Reading an antibody interface on a putative HsdR-family deoxyribonuclease

The surface this antibody covers is mostly helical, with a stretch of loop at each side. Acidic and basic side chains crowd it, and small nonpolar patches lie between them. It belongs to a putative type I site-specific deoxyribonuclease of the HsdR family, from Bacillaceae. The structures and the effects of every change below are computed from predicted models, not measured, so whether any of these antibodies really binds is unknown.

Target sequence: MIPNRLQYPFYQLFQQLLPDEEHKDAIDALTHLVTDIIAEESLAIDWVNKEDVKREMRKKIKKQLRASIIPKDQLESVTQQIMSLAMVHYKR

Starting antibody Fv, heavy then light chain: VH: QVQLVQSGAEVKKPGASVKVSCKASGYTSTRYIIHWVRQAPGQGLEWMGEIRAYNGDTNYNEKFKSRVTMTRDTSTSTVYMELSSLRSEDTAVYYCARFLGGIGHDLWGQGTTVTVSS VL: DIQMTQSPSSLSASVGDRVTITCRASQGIDFFLAWYQQKPGKAPKLLIYSNDRLQTGVPSRFSGSGSGTDFTFTISSLQPEDIATYYCQQRYDYPLTFGQGTKLEIK

In silico complex, binder last:
């Protein structure tokens, strides 16, 4: 994929986690996965200050990552990094 | 070019076991999840379970959990699905498919026909 | 388990017709729904993922819409090569489940 401006930080995160060229398709899939969830959940006005919205976003992201190739022992830390990027780049 | 190539057709008697192989070519496959889906003649698609080639972790549909075992051989980029205590209703085409989280089953093997008859 | 119910089970249409197939989930699945095409004797082929995203290489006459529990698959102008059985499939929760299929034939 060619990531757009909002996708690029997440694309970079997954490149760092999965550095081998053979993971290109997985990186693309994970980028679409998290940015689609974030785009939908961040539609709420001022969502970065709403704990129920952040909790639901985190829950959906982690549930989907658990079904992905992300190692189980990295799920919590990767989810937190994704949430931090979302609060910076998808602020409304 | 990435492909999933499955082992050939099998004819089995009730009570036997079958072990179907699924070899990934064009990549190592250790970092992907392989799903197994079956289709009885004239019927729809039924998800049997998944195996993570990276660490061997499995998740089975409860319907098959007592009879199915999925394994992998990382040195040959091959996963296996074994179904035991076969019955006539297990007659089906068995597919392996790559599952990409966020997308789905974007790459399928050619299918393996298993016929269970006396 | 999340049940996926397709409608209709079969249909006949003419080349050039607009074809619509529906899929209903027994509980909310957000946008985690895919559509697969299966031609006789072949493995399924992914057409649409995440409700409305077109898989690479799939013609633009195929589309998906909906959300939550009610989803629609559309072929805008039916072509002869679109004769197949179509399946919806949810990836919201385990076990993954497919609809029962819709067989599409040419009149």
């Amino acid at each position: 994929m060619i990531p757009n401006r909002l996708q690029y930080p997440f694309y970079q995160l997954f490149q760092q986690l999965l550095p081998d060229e053979e993971h290109k398709d997985a990186i693309d899939a994970l980028t679409h996965l998290v940015t689609d969830i974030i785009a939908e959940e961040s539609l709420a006005i001022d969502w970065v200050n709403k704990e129920d919205v952040k909790r639901e976003m985190r829950k959906k992201i982690k549930k989907q990552l658990r079904a992905s190739i992300i190692p189980k022992d990295q799920l919590e830390s990767v989810t937190q990094q994704i949430m931090s990027l979302a609060m910076v780049h998808y602020k409304r | 070019q990435v492909q999933l190539v499955q082992s050939g057709a099998e004819v089995k008697k009730p009570g036997a076991s079958v072990k179907v192989s699924c070899k990934a070519s064009g990549y190592t496959s250790t970092r992907y999840i392989i799903h197994w889906v079956r289709q009885a003649p004239g019927q729809g698609l039924e998800w049997m379970g998944e195996i993570r080639a990276y660490n061997g972790d499995t998740n089975y549909n409860e319907k098959f959990k007592s009879r199915v075992t999925m394994t992998r051989d990382t040195s040959t980029s091959t996963v296996y699905m074994e179904l035991s205590s076969l019955r006539s209703e297990d007659t089906a085409v068995y597919y392996c498919a790559r599952f990409l989280g966020g997308i789905g089953h974007d790459l399928w093997g050619q299918g393996t026909t298993v016929t269970v008859s006396s | 388990d999340i049940q996926m119910t397709q409608s209709p089970s079969s249909l006949s249409a003419s080349v050039g017709d607009r074809v619509t197939i529906t899929c209903r989930a027994s509980q909310g699945i957000d946008f985690f729904l895919a559509w697969y095409q299966q031609k006789p004797g072949k493995a399924p082929k992914l057409l649409i993922y995440s409700n409305d995203r077109l898989q690479t290489g799939v013609p633009s006459r195929f589309s998906g819409s909906g959300s939550g529990t009610d989803f629609t698959f559309t072929i805008s102008s039916l072509q002869p090569e679109d004769i197949a059985t179509y399946y919806c499939q949810q990836r919201y929760d385990y076990p993954l489940t497919f609809g029962q299929g819709t067989k599409l034939e040419i009149k």

Binder residues carry the prefix H: or L: and are numbered sequentially along each chain; target residues are called the target's. In the starting model, the heavy chain reaches the loop around the target's Glu22 and His23, the stretch from Arg66 to Ile69, and the helix bearing Asp25 and Ala29. The light chain covers the target's Asp36, Ile37, Lys60, Lys63 and Gln64. Each variant below is compared with the parent sequence, meaning the best design up to that point.

1. The first variant makes one swap in CDR-H3, H:G101Y. Gly101 has no side chain and only brushes the target's Ala29, Leu30 and Leu33. The swap is predicted to be strongly damaging, so the parent sequence stays as it is. The model no longer settles on a placement for Tyr101, so its contacts can't be read. A likely reason is size: a large aromatic ring may not fit where glycine sits so close to the target.

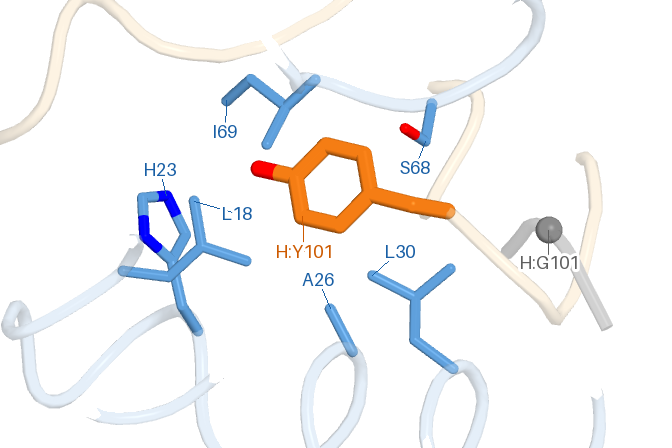
Close-up of H:G101Y, with the old side chain in gray, the new one in orange and the target's residues, including Leu30, Ser68 and Ile69, in blue. Dashes in these pictures mark polar contacts in a single prediction; the text goes by what most predictions agree on, which may be fewer bonds.

2. In CDR-H1, the next variant carries H:R31K. Arg31 rests against the target's His23, with the acidic Asp20 and Glu22 nearby. This swap is predicted to be advantageous, and Lys31 joins the parent sequence. The lysine forms salt bridges with the target's Asp20 and Glu22 and also packs against Glu22, while H:Thr28 gives up its hydrogen bond to Glu22. Pairing a positive charge with two acids probably outweighs that loss.

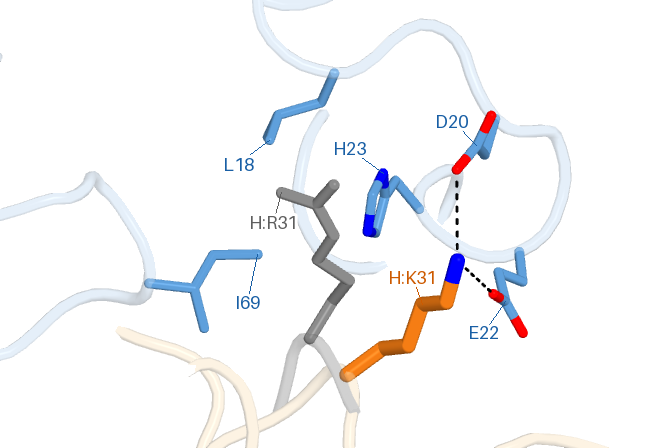
Close-up of H:R31K beside the target's Asp20, Glu22 and His23.

3. Two positions along, H:I33V trims a nonpolar side chain that packs against the target's Ser68 and Ile69. Alone in this parent sequence, the swap is expected to hurt badly, and Ile33 is kept. Val33 still reaches Ile69 but not Ser68. Around it, H:Lys31 loses its salt bridge with Glu22 and H:Tyr32 its hydrogen bond to Glu22's backbone, while H:Thr28 and H:Ser29 gain hydrogen bonds to Glu22. Contacts are both lost and gained, and they don't explain so large a drop.

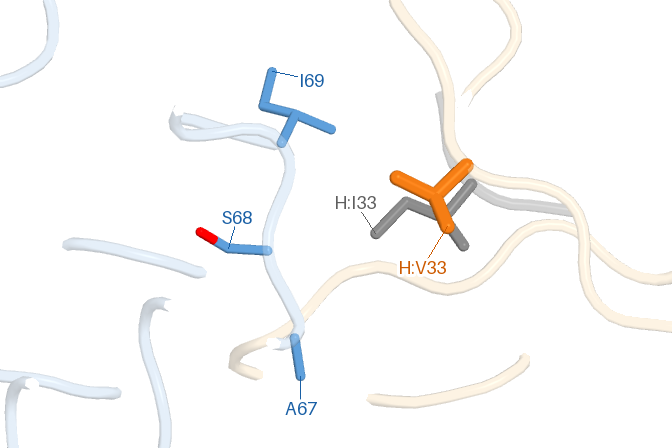
Close-up of H:I33V facing the target's Ala67, Ser68 and Ile69.

4. The light chain now takes two swaps, L:F31G+Y92L. Phe31, in CDR-L1, packs against the target's Asp36 and Ile37; Tyr92, in CDR-L3, lightly touches Lys63 and Gln64. Together they are predicted to be strongly damaging, and neither is carried forward. Gly31 has no steady contact with the target, whereas Leu92 keeps the same light touch as before. H:Lys31 also loses its salt bridge with Glu22. The missing aromatic side chain at L:31 is the likelier cause, though the pair was not separated.

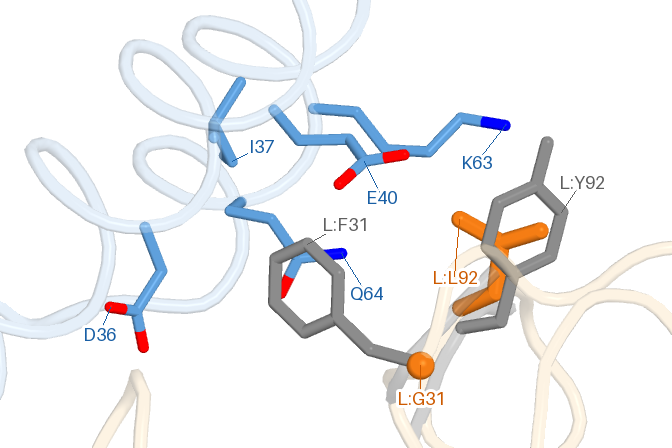
Close-up of L:F31G+Y92L near the target's Asp36, Ile37, Lys63 and Gln64.

5. Another pair spans both chains: H:G101A+L:Y92N. Gly101 brushes the target's Ala29, Leu30, Leu33 and Ser68, and Tyr92 again lies lightly on Lys63 and Gln64. The combination is expected to help, and both swaps enter the parent sequence. Ala101 packs against Ser68, and the backbone of Asn92 hydrogen-bonds to Lys63. H:Thr28 regains its hydrogen bond to Glu22, while L:Asp93 no longer packs against Lys63. Alanine may add a little contact without much bulk, but the gain can't be assigned to either swap.

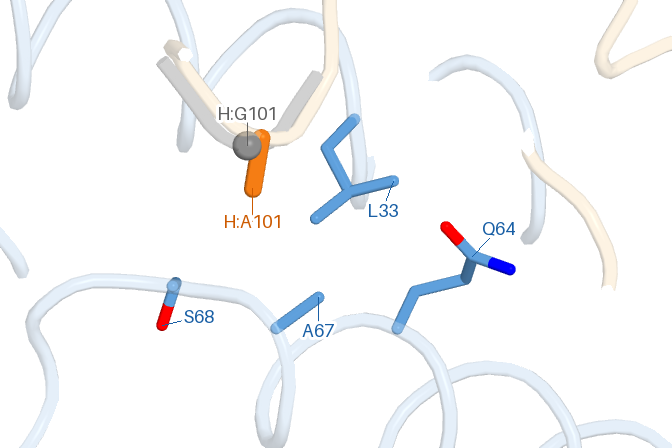
Close-up of H:G101A with the target's Leu33, Gln64, Ala67 and Ser68.

6. Valine returns at H:33, this time with a light-chain partner: H:I33V+L:R91L. Ile33 packs against the target's Ser68 and Ile69, and the side chain of Arg91 hydrogen-bonds to Gln64. This pair is predicted to be tolerated, with no real change, so the parent sequence keeps Ile33 and Arg91. Val33 holds on to Ile69 alone, Leu91 bonds to Gln64 through its backbone, and H:Phe99 now packs against Ala67. That backbone bond may make up for the lost arginine side chain.

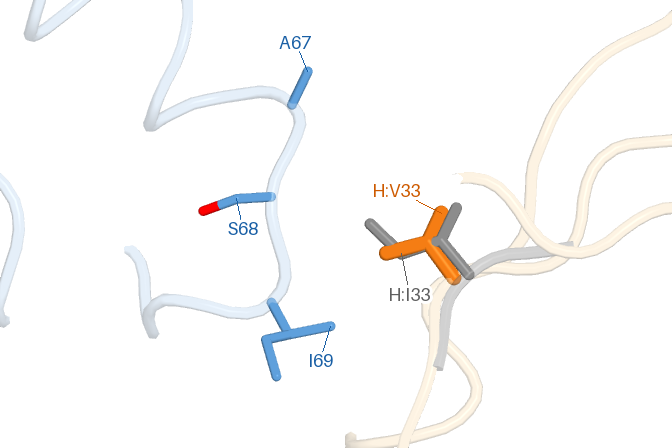
Close-up of H:I33V over the target's Ala67, Ser68 and Ile69.

7. Four swaps come together in H:R98Y+L:D30Y+F31Y+N92D. Arg98 forms a salt bridge with the target's Asp25, and Asp30 forms one with Lys60. Phe31 packs against Asp36, Ile37 and Glu40, while the backbone of Asn92 bonds to Lys63. The set is predicted to be strongly damaging and is dropped whole. No reliable placement emerges for any of the new residues. Two of the swaps replace charged partners in salt bridges with uncharged tyrosines, a plausible cause, but no single swap can be blamed.

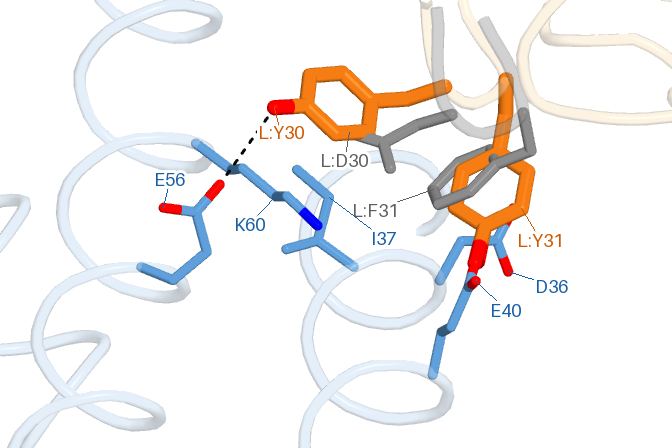
Close-up of L:D30Y+F31Y by the target's Asp36, Ile37, Glu40 and Lys60.

8. Back in CDR-H3, the variant is H:F99M+G102L. Phe99 lightly touches the target's Ala67, and Gly102 lies just as lightly near Ala29 and Leu33. Large harm is expected, and both original residues remain. The model is unsure where Met99 and Leu102 go. Leucine's bulk in place of glycine may be the difficulty, though the methionine could contribute.

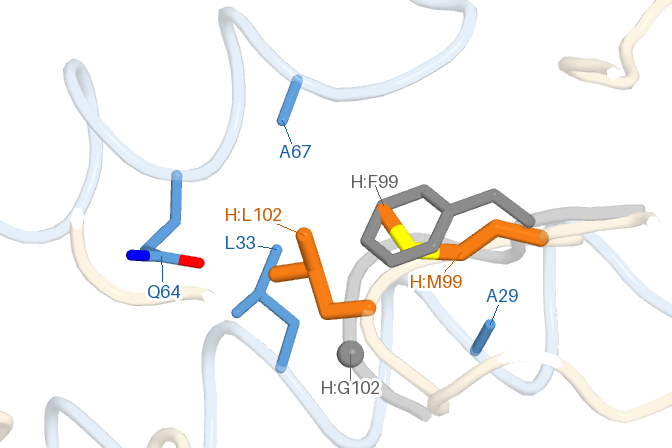
Close-up of H:F99M+G102L, laid onto the earlier design's pose, near the target's Ala29, Leu33, Gln64 and Ala67.

9. The next set is H:K31R+A101P+L:F32Y+R91H. Lys31 has a salt bridge with the target's Asp20 and packs against His23; Ala101 packs against Ser68. Phe32 rests on Ile37 and Gln64, and Arg91 hydrogen-bonds to Gln64. As a group, the swaps are predicted to be strongly damaging, and the parent sequence is unchanged. The interface can't be placed with confidence, so the contacts don't show which of the four matters most.

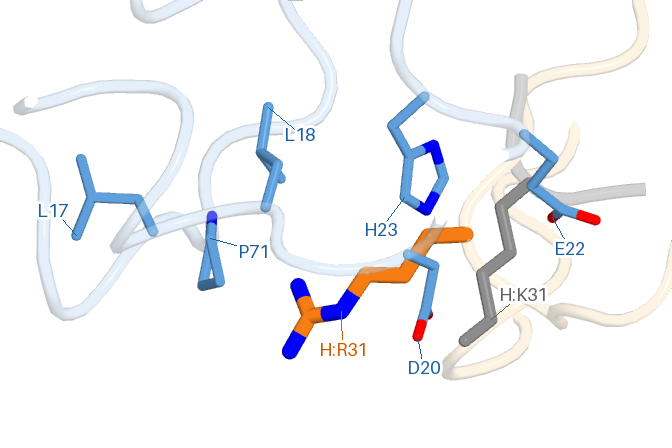
Close-up of H:K31R among the target's Asp20, Glu22 and His23.

10. H:T30N+Y54E changes one residue with no steady contact, Thr30, and one that is engaged: Tyr54, in CDR-H2, packs against the target's Ile69 and hydrogen-bonds to its backbone. The pair is expected to make little difference, and it is not carried forward. Neither Asn30 nor Glu54 keeps a steady contact. Tyr54's contacts therefore seem to add little in this setting, though the model doesn't show what offsets their loss.

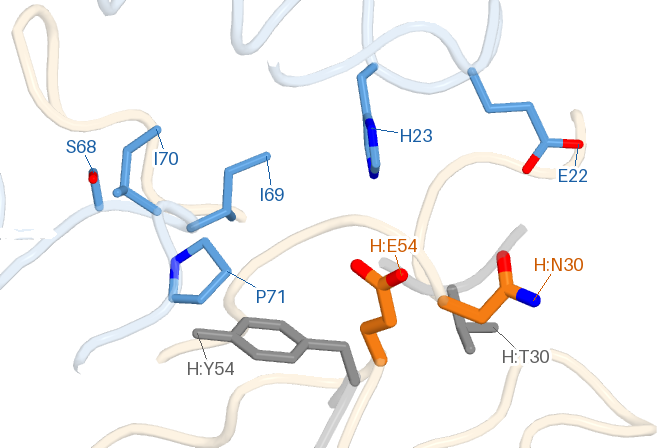
Close-up of H:T30N+Y54E around the target's Ser68, Ile69, Ile70 and Pro71.

11. Four heavy-chain swaps follow: H:S29I+Y32R+R98M+G102T. Ser29 hydrogen-bonds to the target's Glu22, Tyr32 grazes Ile69, Arg98 pairs with Asp25, and Gly102 lies lightly by Ala29 and Leu33. The variant is predicted to be strongly damaging, leaving the parent sequence in place. None of the new side chains has a dependable position. Methionine can't replace arginine's charge opposite Asp25, which may contribute, but the four effects are not separated.

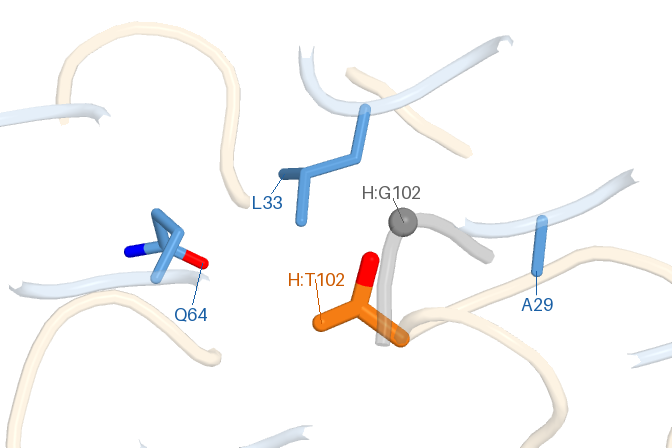
Close-up of H:G102T, laid onto the earlier design's pose, near the target's Ala29, Leu33 and Gln64.

12. This variant combines H:I33V+R52K+I103K+L:Q55E. Ile33 packs against the target's Ser68 and Ile69. Arg52 hydrogen-bonds to the backbone of Arg66 and Ser68, with the like-charged Lys72 close by. Ile103 packs against Ala29, and Gln55 has no steady contact. Together the swaps are predicted to be advantageous, and all four join the parent sequence. Val33 keeps Ile69, Lys52 keeps both backbone bonds, Lys103 only grazes Ala29, and Glu55 stays out of contact. H:Lys31 now packs against Asp20, H:Tyr32 against His23 and L:Arg53 against His32. Less crowding of positive charge near Lys72 may help, but the credit belongs to the set.

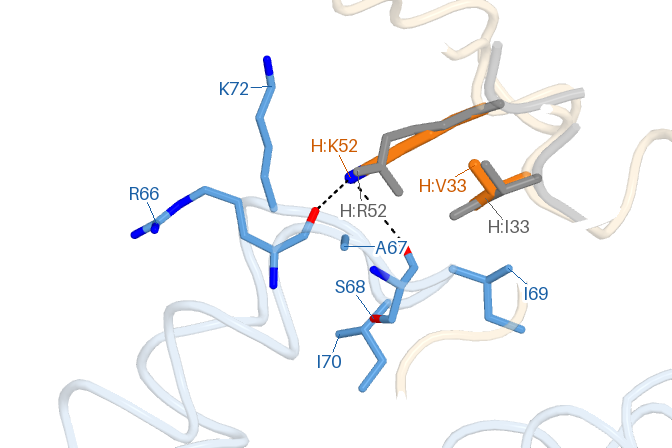
Close-up of H:I33V+R52K with the target's Arg66, Ser68, Ile69 and Lys72.

13. Two light-chain leucines arrive in L:F32L+R91L. Phe32 packs against the target's Ile37 and Gln64, and Arg91 hydrogen-bonds to Gln64 through both side chain and backbone. The pair is predicted to be tolerated, about level with the parent sequence, which stays. Leu32 still packs against Gln64, while Leu91 hardly reaches it. On the heavy chain, Tyr54 gains Pro71 but loses its bond to Ile69's backbone, Phe99 gains Ala67, and Lys31 and Arg98 lose some packing. Leucine at L:32 probably preserves part of the nonpolar contact.

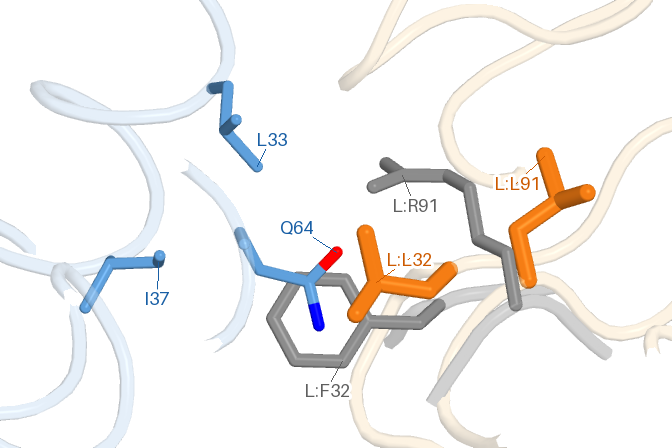
Close-up of L:F32L+R91L at the target's Leu33, Ile37 and Gln64.

14. H:D57N+L100V+A101Q+L:Y94P touches several loops. Asp57 is only loosely near the target's Lys72, Leu100 packs against Asp25, Ala26 and Ala29, Ala101 packs against Ala67 and Ser68, and Tyr94 brushes Arg66 and Ala67. Large harm is expected, and none of the four is kept. The modelled placement falls apart, leaving no new contacts to interpret. Glutamine's extra size at H:101 is one possible cause among four.

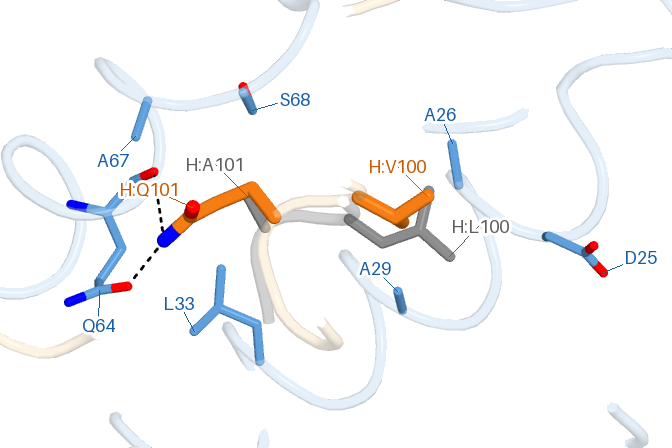
Close-up of H:L100V+A101Q by the target's Asp25, Ala26, Ala29, Ala67 and Ser68.

15. A single swap, L:L33V, shortens a CDR-L1 side chain that has no steady contact with the target. It is predicted to be tolerated, with no meaningful change, and the parent sequence keeps Leu33. Val33 makes no steady contact either. A small change between two nonpolar residues away from the target would be expected to matter little.

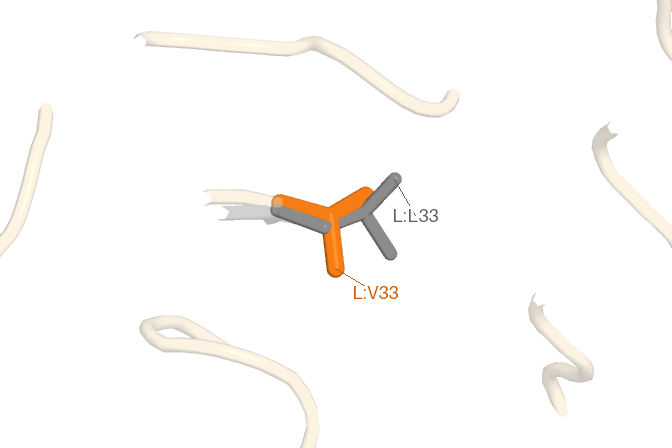
Close-up of L:L33V, with no target residue near enough to be drawn.

16. Here the swaps are H:V33I+K52H+K103L+L:F32Y. Val33 packs against the target's Ile69, Lys52 hydrogen-bonds to the backbone of Arg66 and Ser68, Lys103 grazes Ala29, and Phe32 packs against Ile37 and Gln64. The combination is predicted to be strongly damaging and is set aside. The model can't position the new side chains securely. Tyrosine puts a polar hydroxyl on a ring that packs partly against nonpolar Ile37, which may not suit the site, but the other three swaps could be responsible.

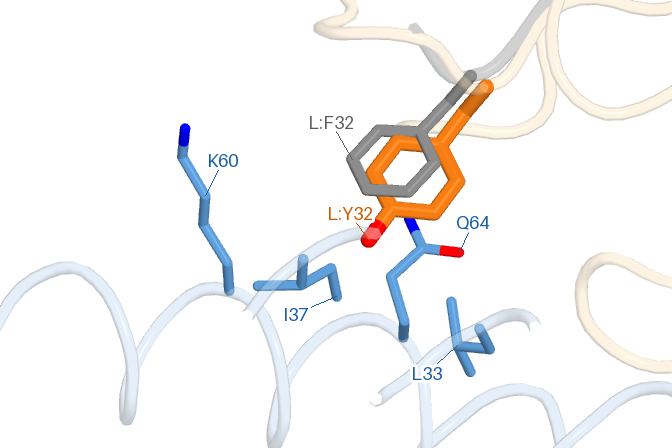
Close-up of L:F32Y, laid onto the earlier design's pose, near the target's Leu33, Ile37, Lys60 and Gln64.

The best design overall is therefore the parent sequence formed at the twelfth variant. It carries H:R31K, I33V, R52K, G101A and I103K with L:Q55E and Y92N, and it is predicted to be a large improvement on the starting antibody.

Final antibody Fv, heavy then light chain: VH: QVQLVQSGAEVKKPGASVKVSCKASGYTSTKYVIHWVRQAPGQGLEWMGEIKAYNGDTNYNEKFKSRVTMTRDTSTSTVYMELSSLRSEDTAVYYCARFLAGKGHDLWGQGTTVTVSS VL: DIQMTQSPSSLSASVGDRVTITCRASQGIDFFLAWYQQKPGKAPKLLIYSNDRLETGVPSRFSGSGSGTDFTFTISSLQPEDIATYYCQQRNDYPLTFGQGTKLEIK

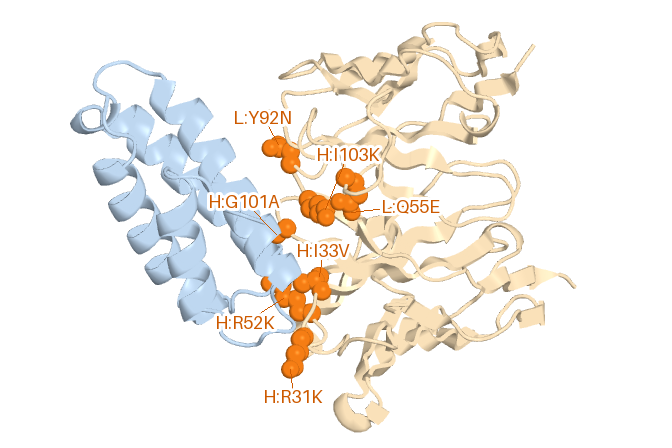
The whole final complex, with the target in pale blue, the binder in pale orange and the side chains that differ from the start shown as orange spheres.

What does this target want from a binder? At H:31, the predictions favor lysine, which meets the acidic Asp20 and Glu22; this is the clearest lesson, because that swap was tried alone. H:98 and L:30 appear to call for charges opposite to Asp25 and Lys60, though their replacements were tested only in groups. H:52 should keep a side chain that can bond to the backbone of Arg66 and Ser68, and lysine does so in the best design.

In CDR-H3, H:101 favors something small: alanine sits in the best design, while tyrosine alone is predicted to be strongly damaging. H:102 is probably best left as glycine, and H:100 as leucine against Ala26 and Ala29, both with the doubt that comes from grouped swaps. At H:33, valine depends on its surroundings, harmful in one parent sequence and acceptable in later combinations.

On the light chain, an aromatic, nonpolar residue at L:31 suits the patch around Ile37. L:32 accepts leucine alongside L:R91L, while both sets containing tyrosine there fare badly. L:91 is more forgiving of leucine than its hydrogen bonds suggest. The things to avoid are bulk where CDR-H3 lies close to the target, and losing a charge that already has an opposite partner.